# Editing a nanobody against a Pseudomonadota transporter

Target transporter (possibly a single domain of it): MKKYVWAGLAALLISLSAQAKDVKVSDAWSRATAPGQDAGMLQAVITSKKDAKLVGASSKACASVELHSMVTEGGMMKMRQVEAIDLPAGEAVDLGAQGYHLMLIGLKKPLKEGKKVAVTLQLRQADGKMKKVKVSAKVRGMTDSKPQAKHEHMEQHKEMTQHEHMDMHEKMQH

Starting nanobody: QVQLQESGGGLVQPGGSLRLSCAASGTDVEYSYLGWYRQAPGKERELVASIYGPDHTYYAESVEGRFTISRDNVKNTLYLQMNSLKPEDTAMYYCRDEPSGSWGQGTQVTVSS

The two are predicted to dock like this:
């Protein structure tokens, strides 16, 4: 009885870990959209245990999702749709740091700060098998940037917002 | 680094027209997701128009049919043609490059008799 209960808990944890262990998605986020804005952008960190490619995505929040890359040609950044994003085995792929993002096109409702948006990723593993991964992304403020390291920083976020106010003042200065 | 600079604002009578320009560097306007936003005193900044990809444009309902977003890929410049201006269009207008999150400094549009 006692060992079975422990084994049951371990099996439950293994089951959750097995679903998360093959592909782990962390730091998924999007900026809030302005009133009237019909497209959003989502980033995340994706780690796959096996060599895989991210080949698509979908969401009930929008009409379609596109994979995009920011490339530099002739000294100019260009946003281009790509068919796949490589996920080398065991490597944490930070989409934003690698110059990628997911574009949520035809938003059905605004992305509101403090809410979440769900996206389903389509991965092709090296053996050709397809895998779907559900992701819940946090919606941040319209001016927020990348997540900071974990360090009790609701206050740091507010301090960053005050410093961002000075930066926003500079950007908004005419 | 993406930099944006708006120009073309000013004082205009109701029914008048203005064309706003947003000169961009560090990003290619043909291959970016760009938007015009506006902020009136005491109000939230709101999207006015956006453009991305070949022919994807979006307009706020309040400006549909009066404003036209466009770009000049040779000059690397985003435009907002504003026709039939109304007092409620009075605001600071900003361009934004959505992938980078960068804003311009803004240009003031004032519609008054």

The site on the target was a methionine-rich patch of strands, including Met41, Met77, Met79, His101 and Met103, bordered by loops around Gln37 and Thr143. Numbering runs sequentially along each chain, without an antibody scheme. Every structure and binding effect here was computed, not measured.

Each design was built on and compared with the working design, the best one up to that point.

## Y33H and Y52N

With Y33H in CDR1 and Y52N in CDR2, the nanobody was expected to be a weaker binder. Its Tyr33 had hydrogen-bonded to the target's Gln37 and Ala39 backbone, while Tyr52 lay against the target's Met103 and Ile105. The smaller replacements only grazed the surface, suggesting that this patch needed more bulk.

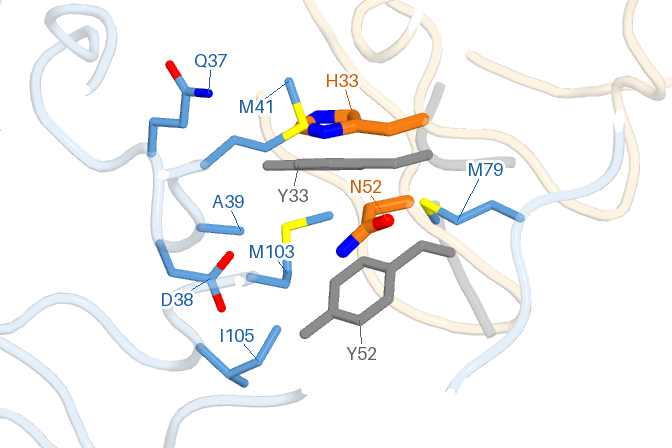
Y33H and Y52N near target Gln37, Ala39 and Met103, with old side chains gray, new ones orange and target residues blue. Throughout, dashed lines are the polar contacts of just the one model drawn; only those that persist from model to model count as bonds in the text.

## P99F

P99F in CDR3 gave an expected stronger binder and became the working design. The proline had touched the target's Met41 and Met70. In a shifted pose, phenylalanine reached target Met41, Met79, His101 and Met103, and made a backbone hydrogen bond with His101. Flexible methionines mold well around a ring, which probably helped.

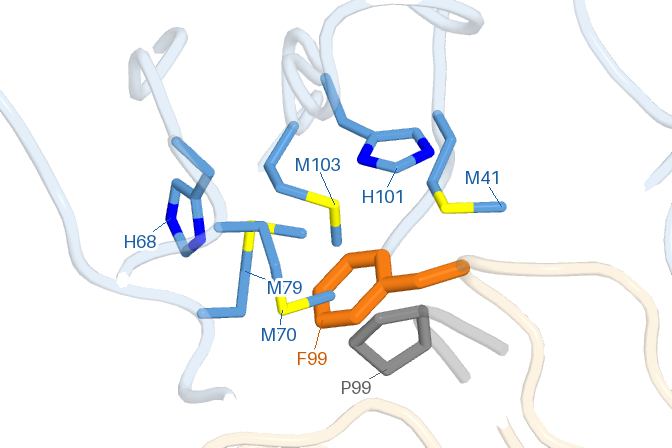
P99F among target Met41, Met79, His101 and Met103.

## H56N and E98D

Combining H56N in CDR2 with E98D in CDR3 was expected to make a far weaker binder. The nanobody's His56 had hydrogen-bonded to target Asp38, and its Glu98 had formed a salt bridge with target Arg31. Aspartate keeps the charge with less reach, but no reliable pose emerged to show which edit mattered.

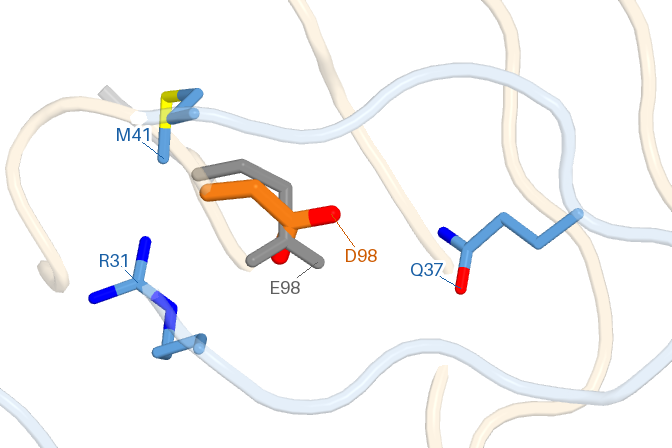
E98D, overlaid on the earlier pose, with target Arg31, Gln37 and Met41.

## Y33P and Y52R

Y33P with Y52R was also expected to be a much weaker binder. Besides covering hydrophobic surface, the nanobody's Tyr52 had by now been hydrogen-bonding to target Glu66 and His68. Proline cannot supply Tyr33's hydroxyl, and arginine would bring charge to a greasy patch. Both explanations were tentative, since the complex could not be placed with confidence.

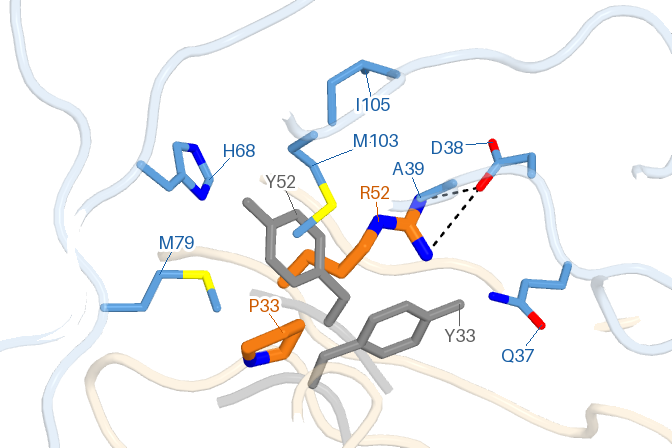
Y33P and Y52R with target Gln37, Ala39, His68 and Met103.

## D28I and Y31F

The CDR1 pair D28I and Y31F produced an expected weaker binder. Isoleucine rested against target residues 76–78 but lost Asp28's salt bridge to target Lys78 and its backbone hydrogen bond with target Met77. Phenylalanine kept Tyr31's packing against that lysine, making position 28 the likelier cause.

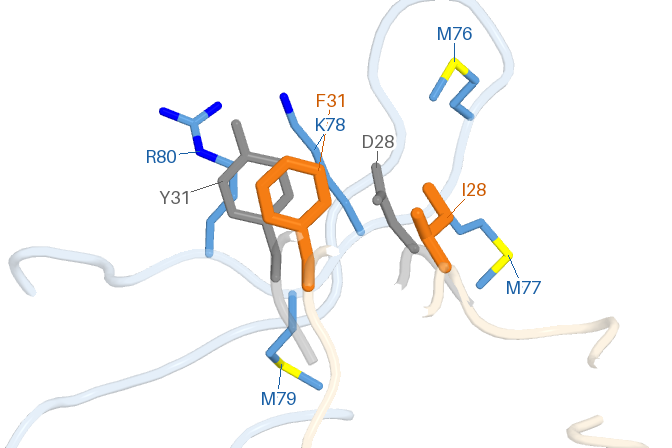
D28I and Y31F beside target Met76, Met77 and Lys78.

## G26P and T27V

After G26P and T27V in CDR1, the expectation was a stronger binder, and both edits joined the working design. The old residues had only brushed target Met77. Both new ones packed against it, and Pro26 made a backbone hydrogen bond to it. Added nonpolar contact or a stiffer loop could explain the gain, though neither edit was tried alone.

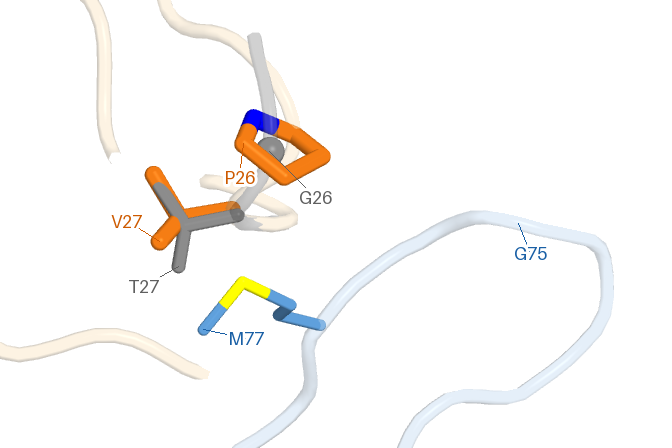
G26P and T27V near target Gly75 and Met77, with the old binder overlaid on the new pose.

## Y58H

Y58H in CDR2 was expected to give a weaker binder. The tyrosine had spread across the target's Ala34, Gly36 and Gln37. Histidine hydrogen-bonded to the Gly36 backbone but packed against that residue only, and the pose moved. The new bond apparently did not repay the lost coverage.

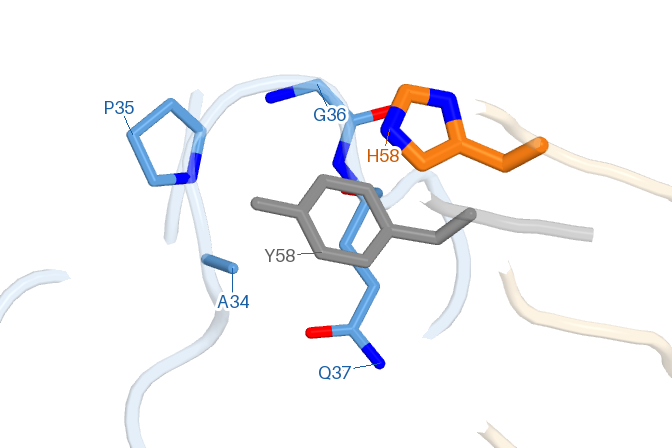
Y58H against target Ala34, Gly36 and Gln37.

## F99I

F99I left expected binding about unchanged, so phenylalanine stayed. Isoleucine kept contact with target Met79 and His101 while giving up Met41, Met70 and Met103. In the shifted pose, the nanobody's Asn76 met target Met76. An aromatic ring seemed dispensable at 99.

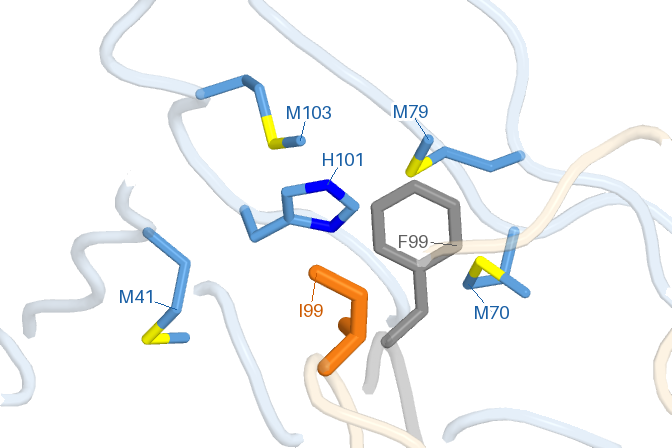
F99I with target Met41, Met70, Met79, His101 and Met103.

## S50T

S50T in CDR2 made no real difference to predicted binding and was not kept. Serine and threonine both merely skimmed target Gln37, so the extra methyl group had little to engage.

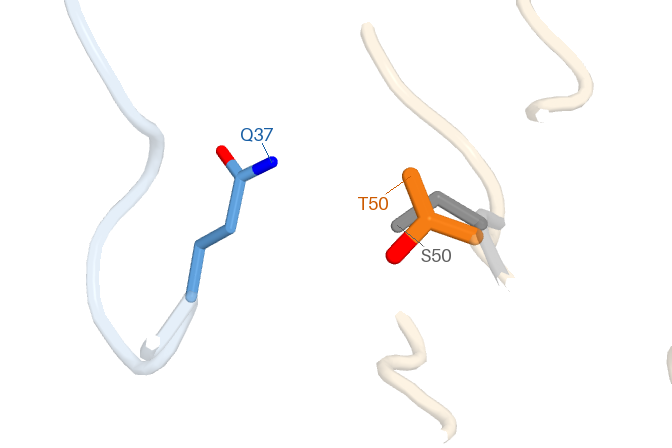
S50T near target Gln37.

## Y52F and F99H

Together, Y52F and F99H were expected to bind about as well as the working design, which stayed in place. Phe52 lost the hydrogen bond to target His68 but still covered His68, Met103 and Ile105, adding Met79. His99 retained only target Met70 and His101. The ring at 52 therefore looked more important than its hydroxyl.

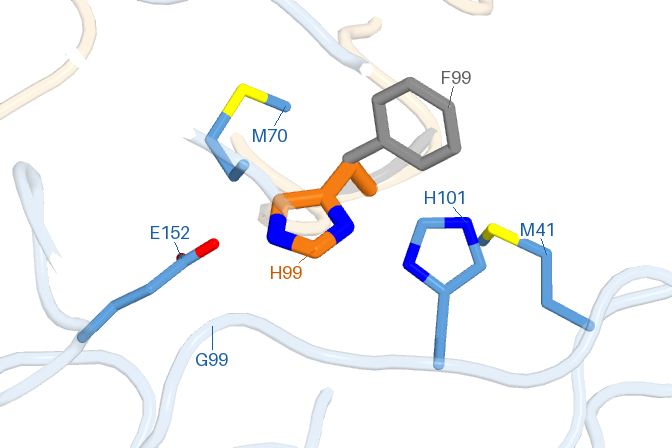
F99H near target Met41, Met70 and His101, with the old binder overlaid on the new pose.

## R96K

A weaker binder was expected from R96K in CDR3. Arginine had hydrogen-bonded to the backbone of target Met142, Thr143 and Asp144, whereas lysine reached only Met142. Both sat near the positive target Arg31, so the difference probably lay in arginine's broad guanidinium group, which can donate hydrogen bonds in several directions.

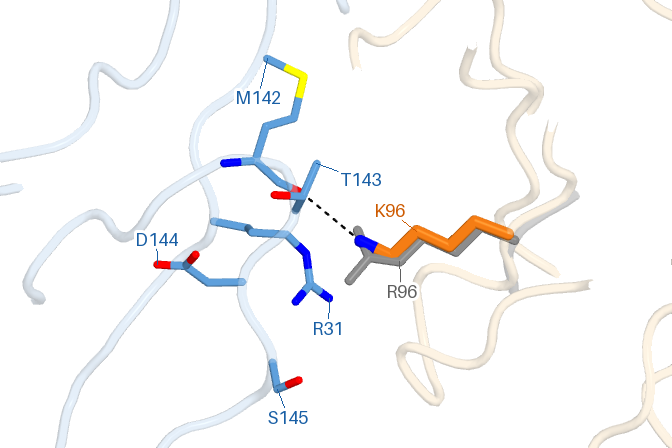
R96K with target Arg31, Met142, Thr143 and Asp144.

## Y58T

Y58T was expected to be a weaker binder. Threonine touched target Asp38 in place of the Ala34, Gly36 and Gln37 surface, and the pose shifted. As with histidine, a smaller side chain seemed unable to span this loop.

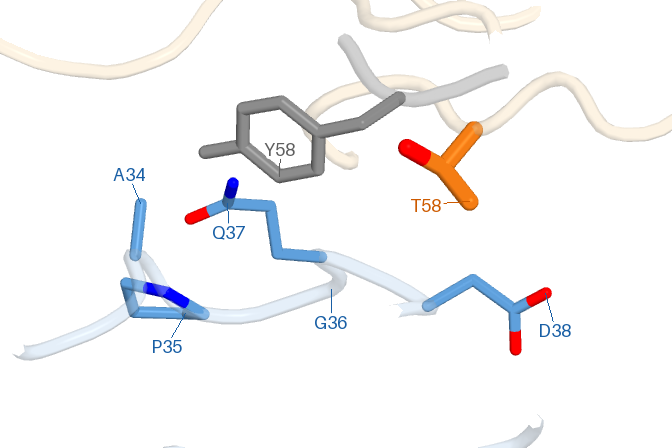
Y58T beside target Ala34, Gly36, Gln37 and Asp38.

## Y33H and R96I

Pairing Y33H with R96I gave an expected far weaker binder. His33 touched target Met79 and Met103 but lacked the tyrosine's hydrogen bonds to Gln37 and Ala39, and Ile96 made no lasting contact. Losing two polar anchors at once plausibly explained the size of the drop.

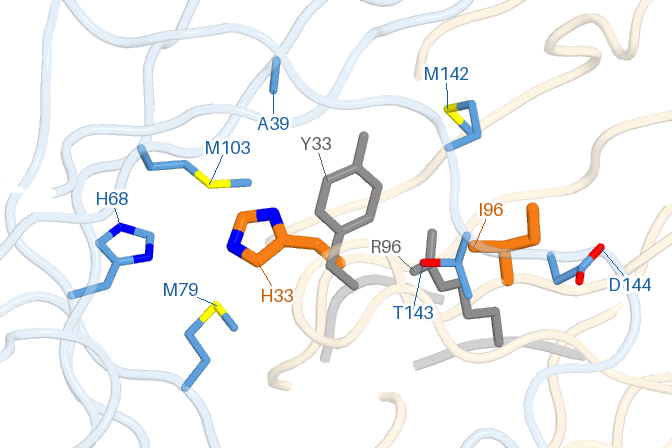
Y33H and R96I with target Ala39, Met79, Met103 and Met142 to Asp144.

## V27L and R96P

With V27L and R96P, the design was expected to be a weaker binder. Leucine preserved valine's contact with target Met77. Proline lost all of Arg96's contacts, and the nanobody's Glu98 lost its salt bridge as the pose moved. That pointed to position 96, consistent with the lysine result.

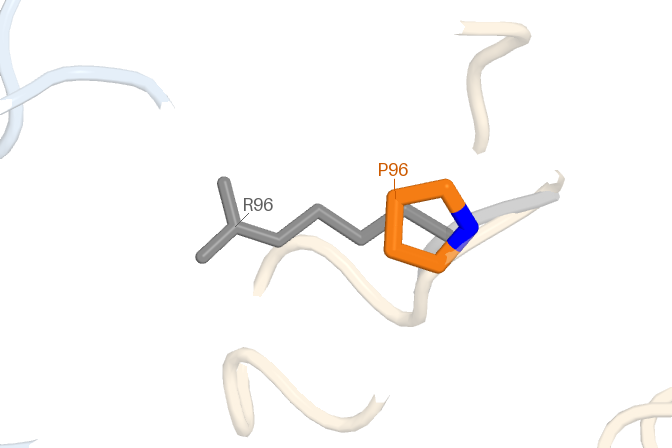
R96P, with the old binder overlaid on the new pose and no target residue close enough to draw.

## Y52G and H56G

Y52G plus H56G was expected to yield a much weaker binder. The glycines gave up Tyr52's packing against target His68, Met103 and Ile105, along with His56's hydrogen bond to target Asp38. They may also have loosened CDR2.

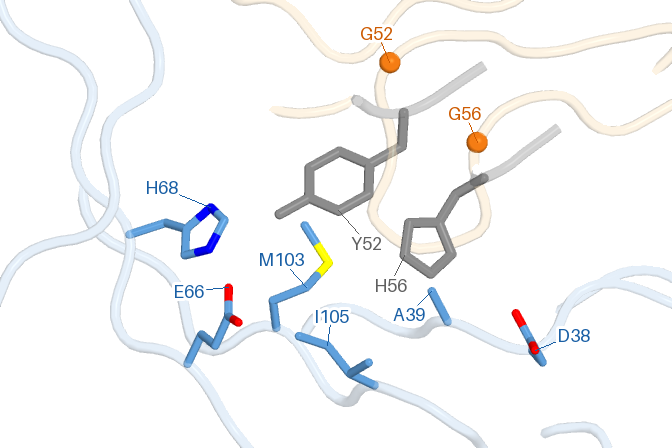
Y52G and H56G with target Asp38, His68, Met103 and Ile105.

## T57I and F99I

T57I in CDR2 with F99I was expected to be a stronger binder and became the working design. Ile99 lay against target Met41, Met79 and His101, and the nanobody's Tyr52 gained a hydrogen bond to target Glu66 as the pose shifted. Because F99I alone had been neutral, the gain seemed to require T57I. Neither residue at 57 touched the target steadily, so the contacts left this unexplained.

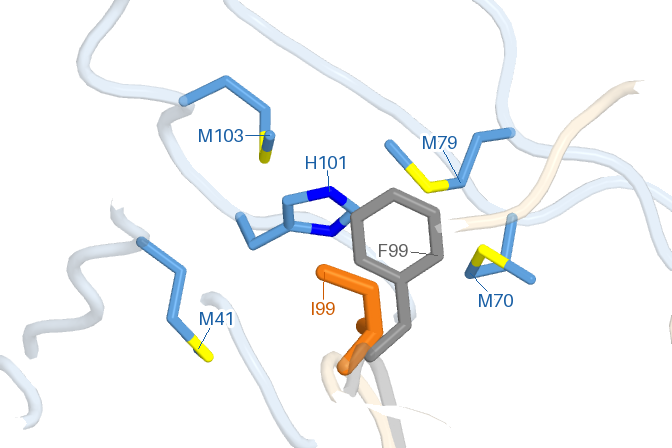
F99I among target Met41, Met79 and His101.

## The resulting nanobody

The best design overall carried G26P, T27V, T57I and P99I. It had a confidently modelled interface and was expected to be a far stronger binder than the start.

Final sequence: QVQLQESGGGLVQPGGSLRLSCAASPVDVEYSYLGWYRQAPGKERELVASIYGPDHIYYAESVEGRFTISRDNVKNTLYLQMNSLKPEDTAMYYCRDEISGSWGQGTQVTVSS

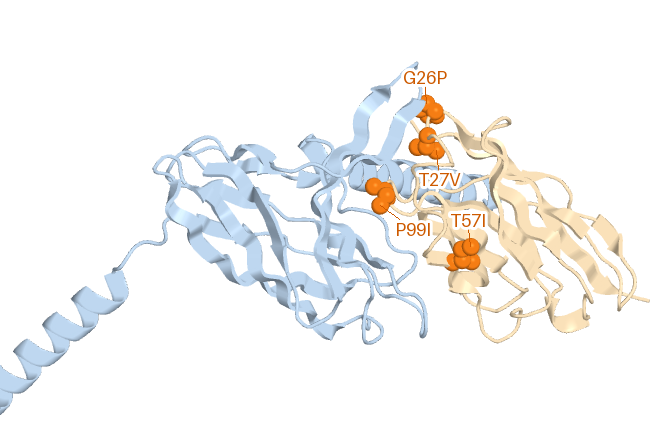
The final complex, with the target pale blue, the binder pale orange and side chains differing from the start as orange spheres.

## What this target wants

The predictions favored large aromatic side chains on the binder: Tyr33 at target Gln37 and Ala39, a ring at 52 over target Met103 and Ile105, and Tyr58 across the target's Gly36 loop. Binder position 99 was more forgiving, with phenylalanine, isoleucine and, alongside Y52F, histidine all reaching target His101. Pro26 and Val27 together suited target Met77, while Ile57 appeared to help indirectly.

Among the binder's polar anchors, Arg96 against the target's 142–144 backbone had the clearest support. Asp28 at target Lys78, His56 at target Asp38 and Glu98 near target Arg31 also looked worth keeping, though they were changed only in pairs. The predictions argued against shrinking the aromatics at 33, 52 and 58, trading the Asp28 salt bridge for hydrophobic contact, or replacing Arg96, even with lysine.